Changes to a minibinder against N-carbamoylputrescine amidase

The target, a bacterial N-carbamoylputrescine amidase: MTEITVAALQLAFSADMDANIAHVSDLVREAAGKGAQVILPPELFEGEYFCRVEDEGLFANAKPVGVHKAVLAMQDLAKELGVYIPTSFFEADGPHHYNSLAMIGPDGGVMGVYRKSHIPDGPGYEEKFYFRPGNTGFKVWPGPDATTLGVGVCWDQWYPETARALMLMGAEILFYPTAIGSEPHDTSLDTARLWRRAMVGHAVSNVVPVVAANRIGVEPNGEEGGQTFYGTSFITDERGDILAELGREETGVITATLDLDRVKRHRAAFGFFRDRRPDLYGRLVQDI

The starting binder, a 64-residue miniprotein: MKKRKVTPDNVFAQATNIKDENGKPYSFEEFDKIFKKLGADPKEFKGMTLEEFSKEFNKRKKKL

A model of the two together, with the target as the first chain:
């Protein structure tokens, strides 16, 4: 019987990196106290979602993984608590910049770095101002009880190909650190329902639990108003049922205990992976 | 087209957002190779639009 307890964190962030790290750390401790073994903070929790603006000065915050303040803090905390913390951070590697995730294990070690593969580029999500697309390929890592953890960062989650590739690499749980909210150019567009539907679809079609952690709050954008992040963090089972969720403005921790043997039995019974036709899928990896 | 301006820190993220002389976007690998051969300082492109950067990059590429 393999049971894994996972958590997603939801909170607002400010420009004060030390305060953000402290608040995330408090919620990591709360999640660990509830028995969580893999604890997912939101995307780029070191600060405000700086990609809502194009500001050359913010490149000063990008650091190599070995010296990034948020990464170092999560390493110490993971070691203290004996937990895994997928840690999203603004990475610098020479002249190149990436939206990165350090997978931190219970010994406090960085098991590896994933660089976000799909980079968004639109109003309020100016990530191509800052980042190159990742050059690491997709990654999976061993988790608690030798389970295999898969991650996709934010925009990665919209692509069915991301989830499927992670599953084919052996992922048993998918984690999505996220920063998503309002569309500044179209106040009538509320993507929260679209996001939930896409993620539930991944859970159902891949027979996989999904953990998604989003930020909340309004982050100002100079004189043009702000970006409102809609929270609604959630954990699904392998059938797309919501095991736990938070509201649009709610700070907190959600946890769920996953029966991975049940997941494997369901996947085997329905034969979704057995009945794949890779001989037909060549078009999926070609440009149009 | 984005009205984004090139900066010394963002220039290397823009490879696929500019086009070669045939209208084809550069790959990051191709862009990096050319940029290295040019020996250019990223500061030389500061303040250019992506269109201006495309034209200047291609102009310099021709002289290689």
């Amino acid at each position: 019987m393999t049971e894994i307890t996972v958590a997603a964190l939801q909170l607002a962030f400010s420009a004060d990196m030390d305060a953000n790290i402290a608040h995330v750390s408090d919620l990591v401790r709360e999640a660990a106290g509830k028995g969580a073994q893999v604890i997912l903070p939101p995307e780029l929790f070191e600060g405000e979602y700086f990609c809502r603006v194009e500001d050359e000065g913010l490149f000063a915050n990008a650091k190599p993984v070995g010296v990034h303040k948020a990464v170092l803090a999560m390493q110490d905390l993971a070691k203290e608590l004996g937990v895994y913390i997928p840690t999203s951070f603004f990475e610098a590697d020479g002249p190149h910049h990436y939206n990165s995730l350090a997978m931190i294990g219970p010994d406090g070690g960085v098991m590896g770095v994933y660089r976000k593969s799909h980079i968004p580029d639109g109003p309020g999500y100016e990530e191509k101002f800052y980042f190159r697309p990742g050059n690491t390929g997709f990654k999976v890592w061993p988790g608690p009880d030798a389970t295999t953890l898969g991650v996709g960062v934010c925009w990665d989650q919209w692509y069915p190909e991301t989830a499927r590739a992670l599953m084919l690499m052996g992922a048993e749980i998918l984690f999505y650190p996220t920063a998503i909210g309002s569309e500044p150019h179209d106040t009538s567009l509320d993507t929260a329902r679209l996001w939930r539907r896409a993620m539930v679809g991944h859970a159902v079609s891949n027979v996989v639990p999904v953990v998604a952690a989003n930020r909340i709050g309004v982050e100002p954008n100079g004189e043009e108003g702000g970006q409102t992040f809609y929270g609604t963090s959630f954990i699904t089972d392998e059938r797309g049922d919501i095991l736990a969720e938070l509201g649009r403005e709610e700070t907190g921790v959600i946890t769920a205990t996953l029966d991975l043997d049940r997941v494997k039995r369901h996947r085997a019974a329905f034969g979704f992976f057995r009945d794949r036709r890779p001989d037909l899928y060549g078009r999926l990896v070609q440009d149009i | 087209m984005k009205k984004r301006k090139v900066t010394p820190d963002n220039v290397f993220a823009q490879a696929t957002n500019i086009k070669d002389e045939n209208g084809k976007p550069y790959s990051f690998e191709e862009f990096d190779k050319i940029f290295k051969k040019l020996g250019a300082d990223p500061k030389e492109f500061k303040g250019m639009t992506l269109e201006e950067f495309s034209k200047e990059f291609n102009k310099r590429k021709k002289k290689l």

The site combines acidic target residues (Glu54, Glu56, Asp121, Glu126) with surfaces for packing at Phe59, Pro95, His96 and the stretch from Lys128 to Pro133. The binder meets it with its N-terminal loop and first two helices. All structures and binding effects here come from prediction, not from laboratory measurement. Each variant is built on and compared with the template, the best design so far.

1. Should I expect leucines in place of Thr7 and Asp9 to leave binding intact, or change it? Result: Change it, much for the worse, in the prediction. In the template, these loop residues lie against the target's Glu56 and Phe59, respectively. The variant has no reliable pose. Greasy side chains may suit the carboxylate of Glu56 poorly, though neither change is tested alone.

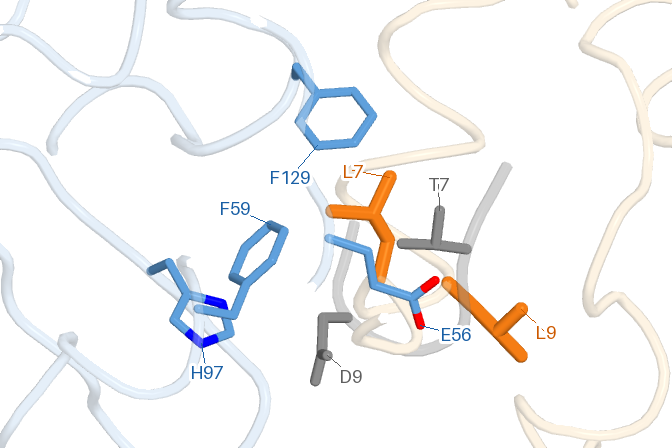
Leucines at binder positions 7 and 9, overlaid on the template's pose near Glu56 and Phe59, with old side chains gray, new ones orange and target residues blue. Dashes in these pictures mark polar contacts in a single prediction; the text follows the consensus of the predictions, so the two can differ.

2. Is complex formation favoured or disfavoured by valine in place of Pro8 and glutamate in place of Asp32? Result: Neither; predicted binding is about the same. Pro8 only grazes the target's Glu56, and valine makes no lasting contact. In helix 2, the longer Glu32 trades a salt bridge with the target's Arg132 for a hydrogen bond to His96, while the binder's Phe12 loses its backbone bond to Arg132. The template stays.

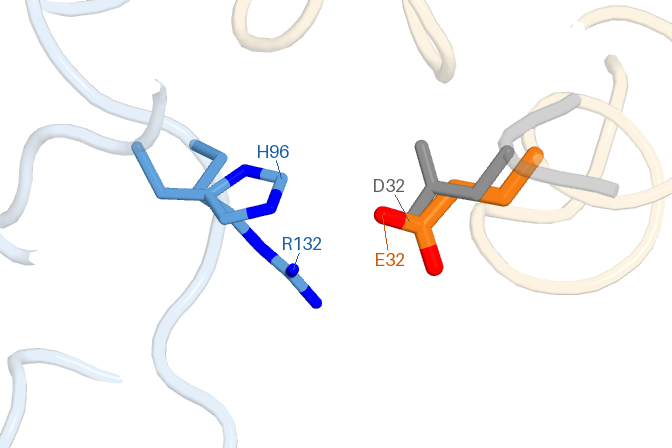
Glutamate in place of Asp32, with the target's His96 and Arg132.

3. Does the variant with isoleucine in place of Lys2 and tyrosine in place of Arg4 lose affinity? Result: Yes, predicted affinity falls sharply. Both original loop residues form salt bridges with the target's Asp121 and Glu126, and Arg4 also reaches Glu54. No dependable pose emerges, plausibly because neutral side chains cannot pair with this acidic patch.

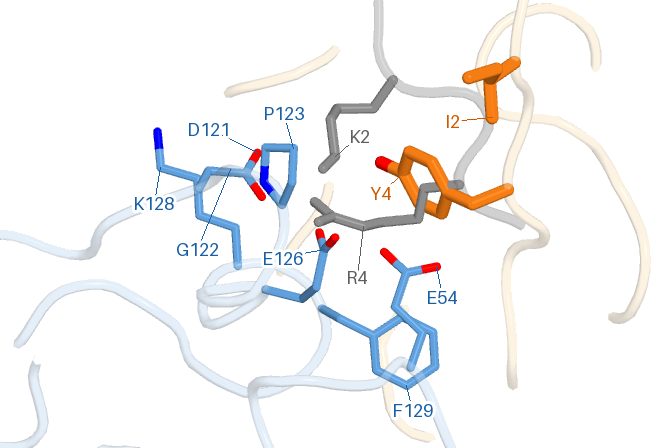
Isoleucine at 2 and tyrosine at 4, overlaid on the template's pose near the target's Glu54, Asp121 and Glu126.

4. Do methionine in place of Thr7 and histidine in place of Phe12 make the binder bind better? Result: No, it is predicted to bind far worse. Thr7 rests on the target's Glu56, while Phe12, in helix 1, packs against Pro95 and His96. The variant cannot be placed with confidence. A smaller, more polar ring may cover that patch poorly, but the methionine could also be responsible.

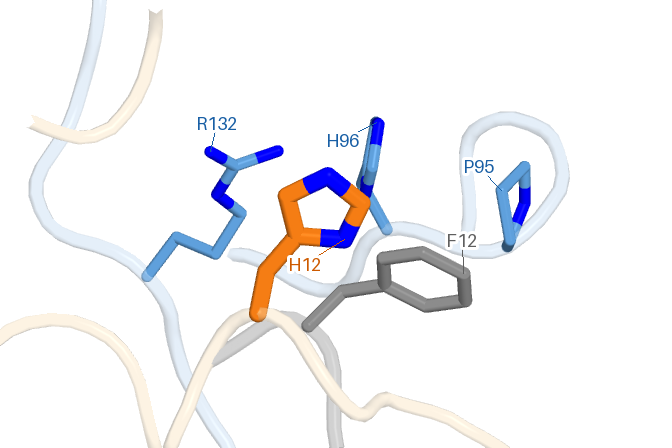
Histidine in place of Phe12, overlaid on the template's pose beside the target's Pro95, His96 and Arg132.

5. Do glycine in place of Pro8 and alanine in place of Gln14 compromise binding relative to the template? Result: Yes, severely, according to the prediction. Gln14, in helix 1, hydrogen-bonds to the backbone of the target's Lys128, which alanine's side chain cannot do. Glycine may also loosen the binder's loop. With no trustworthy pose, the two effects cannot be separated.

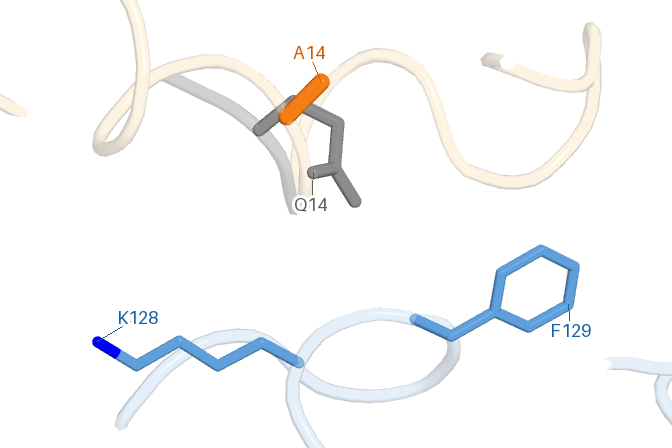
Alanine in place of Gln14, overlaid on the template's pose by the target's Lys128 and Phe129.

6. Should I expect serine in place of Ala13 and glycine in place of Ala15 to leave binding intact, or change it? Result: Change it, for the better, as modelled. In helix 1, Ala13 only brushes the target, whereas serine hydrogen-bonds to the backbone of Tyr130 and packs on Phe131. Position 15 has no stable contact either way. The binder's Thr7 and Asp9 also gain hydrogen bonds to Glu56, and Gln14 to the Phe129 backbone, suggesting closer seating overall. Both changes enter the template.

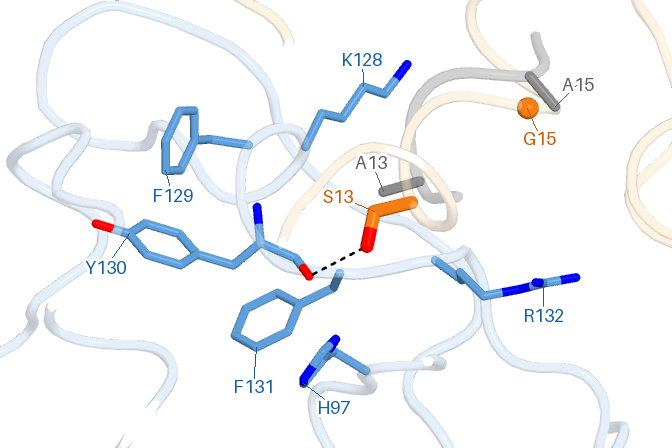
Serine at 13 and glycine at 15, with the target's Tyr130, Phe131 and their neighbours.

7. Is complex formation favoured or disfavoured by serine in place of Asp9 and glutamate in place of Lys33? Result: Favoured, in the prediction. Asp9 holds a negative charge close to the target's Glu56. Serine removes that repulsion and adds a side-chain hydrogen bond, keeping the backbone bond and the packing on Phe59. This is the likelier source of the gain, since position 33, in helix 2, makes no sustained contact. Both changes are kept.

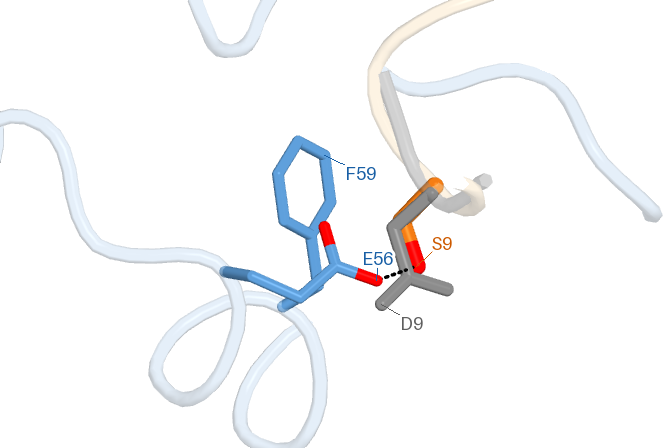
Serine in place of Asp9, beside the target's Glu56 and Phe59.

8. Does the variant with glutamate in place of Gln14 lose affinity? Result: Yes, the predicted loss is large. The hydrogen bond to the target's Lys128 backbone disappears, and the binder's Arg4 loses its salt bridges to Glu54 and Glu126. Glutamate has nearly the shape of glutamine but cannot donate a hydrogen bond, which probably explains the loss.

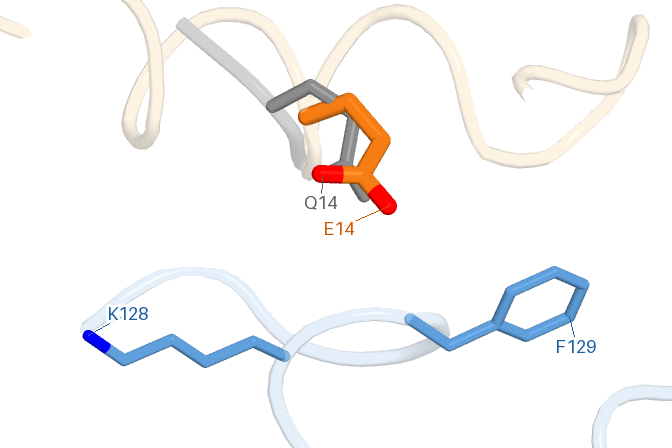
Glutamate in place of Gln14, with the target's Lys128 and Phe129.

9. Do alanine in place of Lys5 and glutamate in place of Asn10 improve binding? Result: No, modelled binding is much weaker. Lys5, in the loop, hardly meets the target's Phe129, while Asn10, in helix 1, packs against both Phe59 and Phe129. The variant finds no convincing pose. A negative charge may be unwelcome against these rings, though losing the lysine could contribute.

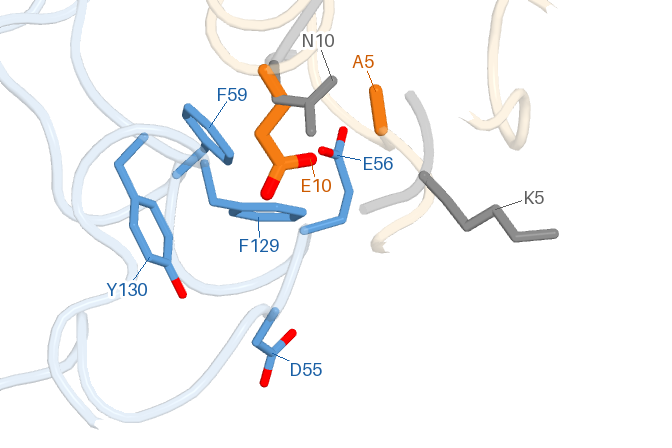
Alanine at 5 and glutamate at 10, overlaid on the template's pose near the target's Glu56, Phe59 and Phe129.

10. Do histidine in place of Phe12 and alanine in place of Ser13 compromise binding? Result: Yes, predicted binding suffers badly. Histidine still packs on the target's Pro95 and His96, but the backbone bond to Arg132 is gone. Alanine gives up the bond to Tyr130 and sits only lightly on Phe131. Both variants containing His12 fare poorly, which suggests a preference for phenylalanine without isolating it.

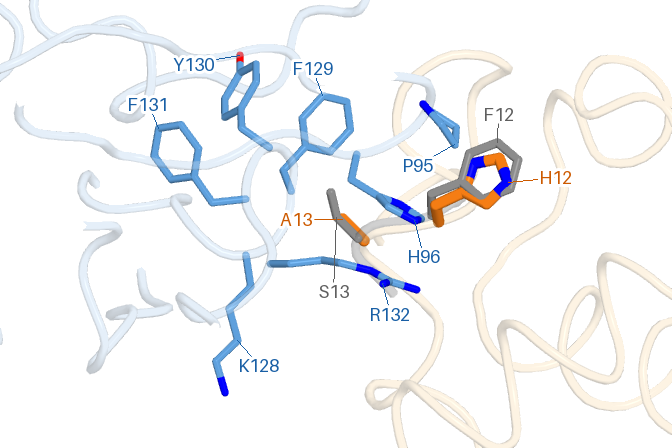
Histidine at 12 and alanine at 13, with the target's Pro95, His96, Tyr130 and Arg132.

11. Should I expect tyrosines in place of Gln14 and Thr16 to leave binding intact, or change it? Result: Change it, with a steep predicted decline. In the template, Gln14 bonds to the target's Lys128 backbone and Thr16 just reaches Pro133. The variant's pose is too uncertain to read. Losing the glutamine amide is a likely cause, and the bulky rings may also crowd helix 1 against the target.

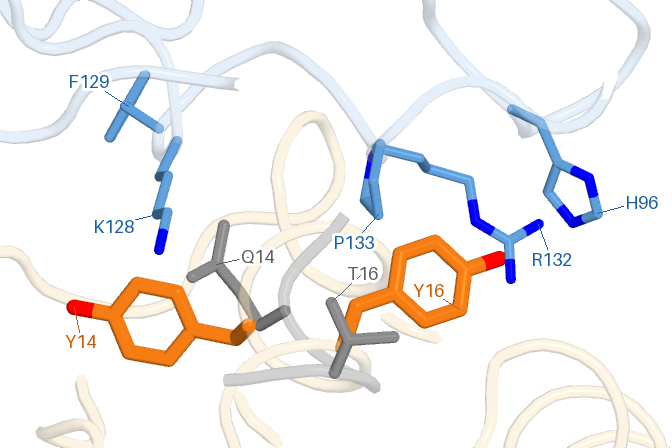
Tyrosines at 14 and 16, overlaid on the template's pose near the target's Lys128, Phe129 and Pro133.

12. Is complex formation favoured or disfavoured by threonine in place of Phe28? Result: Favoured, as computed. Phe28, in helix 2, packs on the target's Arg132 and Asn135, whereas threonine only skims Arg132 and Pro133. Meanwhile, the binder's Thr16 gains packing on Pro133, and Asn17 on Lys128. Removing the ring may let helix 1 settle closer. Thr28 joins the template.

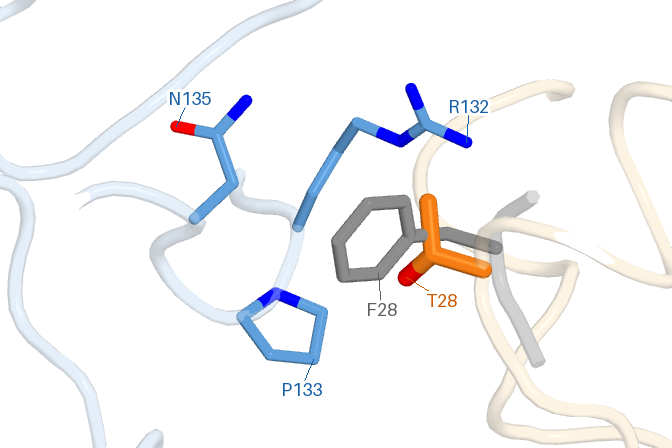
Threonine in place of Phe28, near the target's Arg132, Pro133 and Asn135.

13. Does the variant with phenylalanine in place of Arg4 lose affinity? Result: Yes, predicted affinity drops. The ring keeps the packing on the target's Glu54, Lys128 and Phe129, but the salt bridges to Glu54, Asp121 and Glu126 vanish. The binder's Lys2 also lets go of Glu126. At the target's Phe129, Asn10 swaps packing for a hydrogen bond and Gln14 loses its bond. Bulk apparently cannot replace the positive charge.

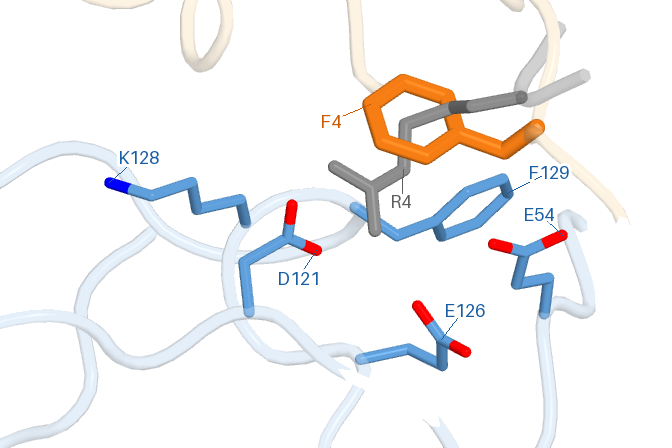
Phenylalanine in place of Arg4, among the target's Glu54, Asp121, Glu126, Lys128 and Phe129.

14. Do lysine in place of Ser9 and alanine in place of Ser13 make the binder bind better? Result: No, predicted binding stays about the same. Lysine retains the backbone bond to the target's Glu56 and packs on Glu56 and Phe59, while alanine still packs on Phe131. Both serine side-chain hydrogen bonds go, as does the salt bridge from the binder's Lys2 to Glu126. New packing of the binder's Met1 on Pro123 and Thr28 on Arg132 may compensate. Neither serine appears indispensable, and the template stays.

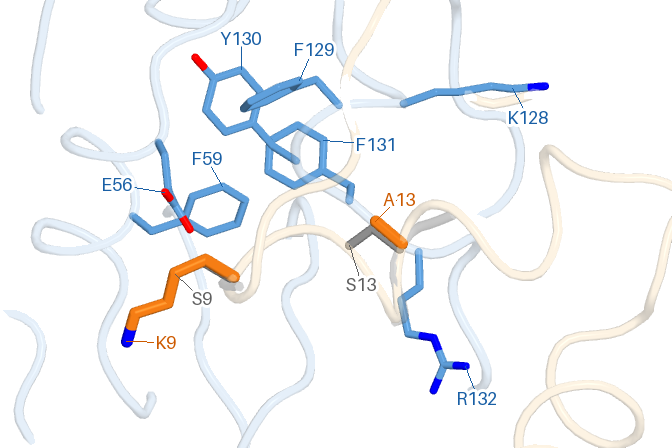
Lysine at 9 and alanine at 13, with the target's Glu56, Phe59, Tyr130 and Phe131.

The best design is variant 12, which carries Ser9, Ser13, Gly15, Thr28 and Glu33. Its modelled interface is confident, and it is predicted to bind far better than the starting binder.

Its sequence: MKKRKVTPSNVFSQGTNIKDENGKPYSTEEFDEIFKKLGADPKEFKGMTLEEFSKEFNKRKKKL

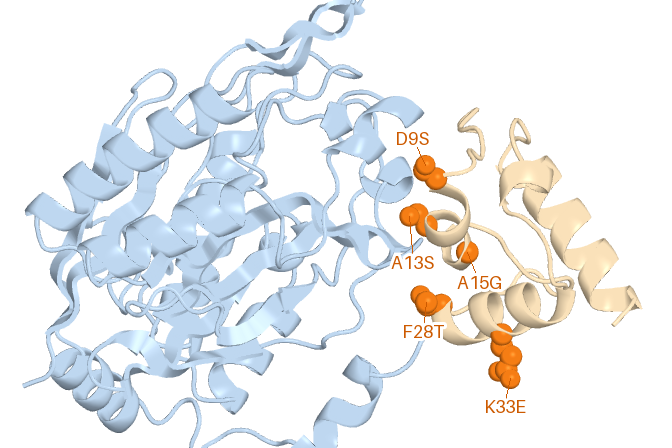
The final complex, with the target pale blue, the binder pale orange and side chains that differ from the start as orange spheres.

The predictions favour a binder that meets the target's acidic patch with positive charge, especially Arg4, supported by Lys2. They favour glutamine at 14 to bond with the backbone of the target's Lys128 and Phe129, and a side chain smaller than phenylalanine at 28.

Paired changes give less certain support for Phe12 against the target's Pro95 and His96, neutral Asn10 against Phe59 and Phe129, and polar Thr7 beside Glu56. Position 9 accepts serine or lysine, and position 13 suits a small residue, either serine or alanine. Asp32 pairs with the target's Arg132, though glutamate seems tolerated.

The predictions argue against an aromatic ring at 4 and glutamate at 14. More tentatively, they disfavour histidine at 12, acids at 9 or 10, and large hydrophobic side chains beside the target's Glu56.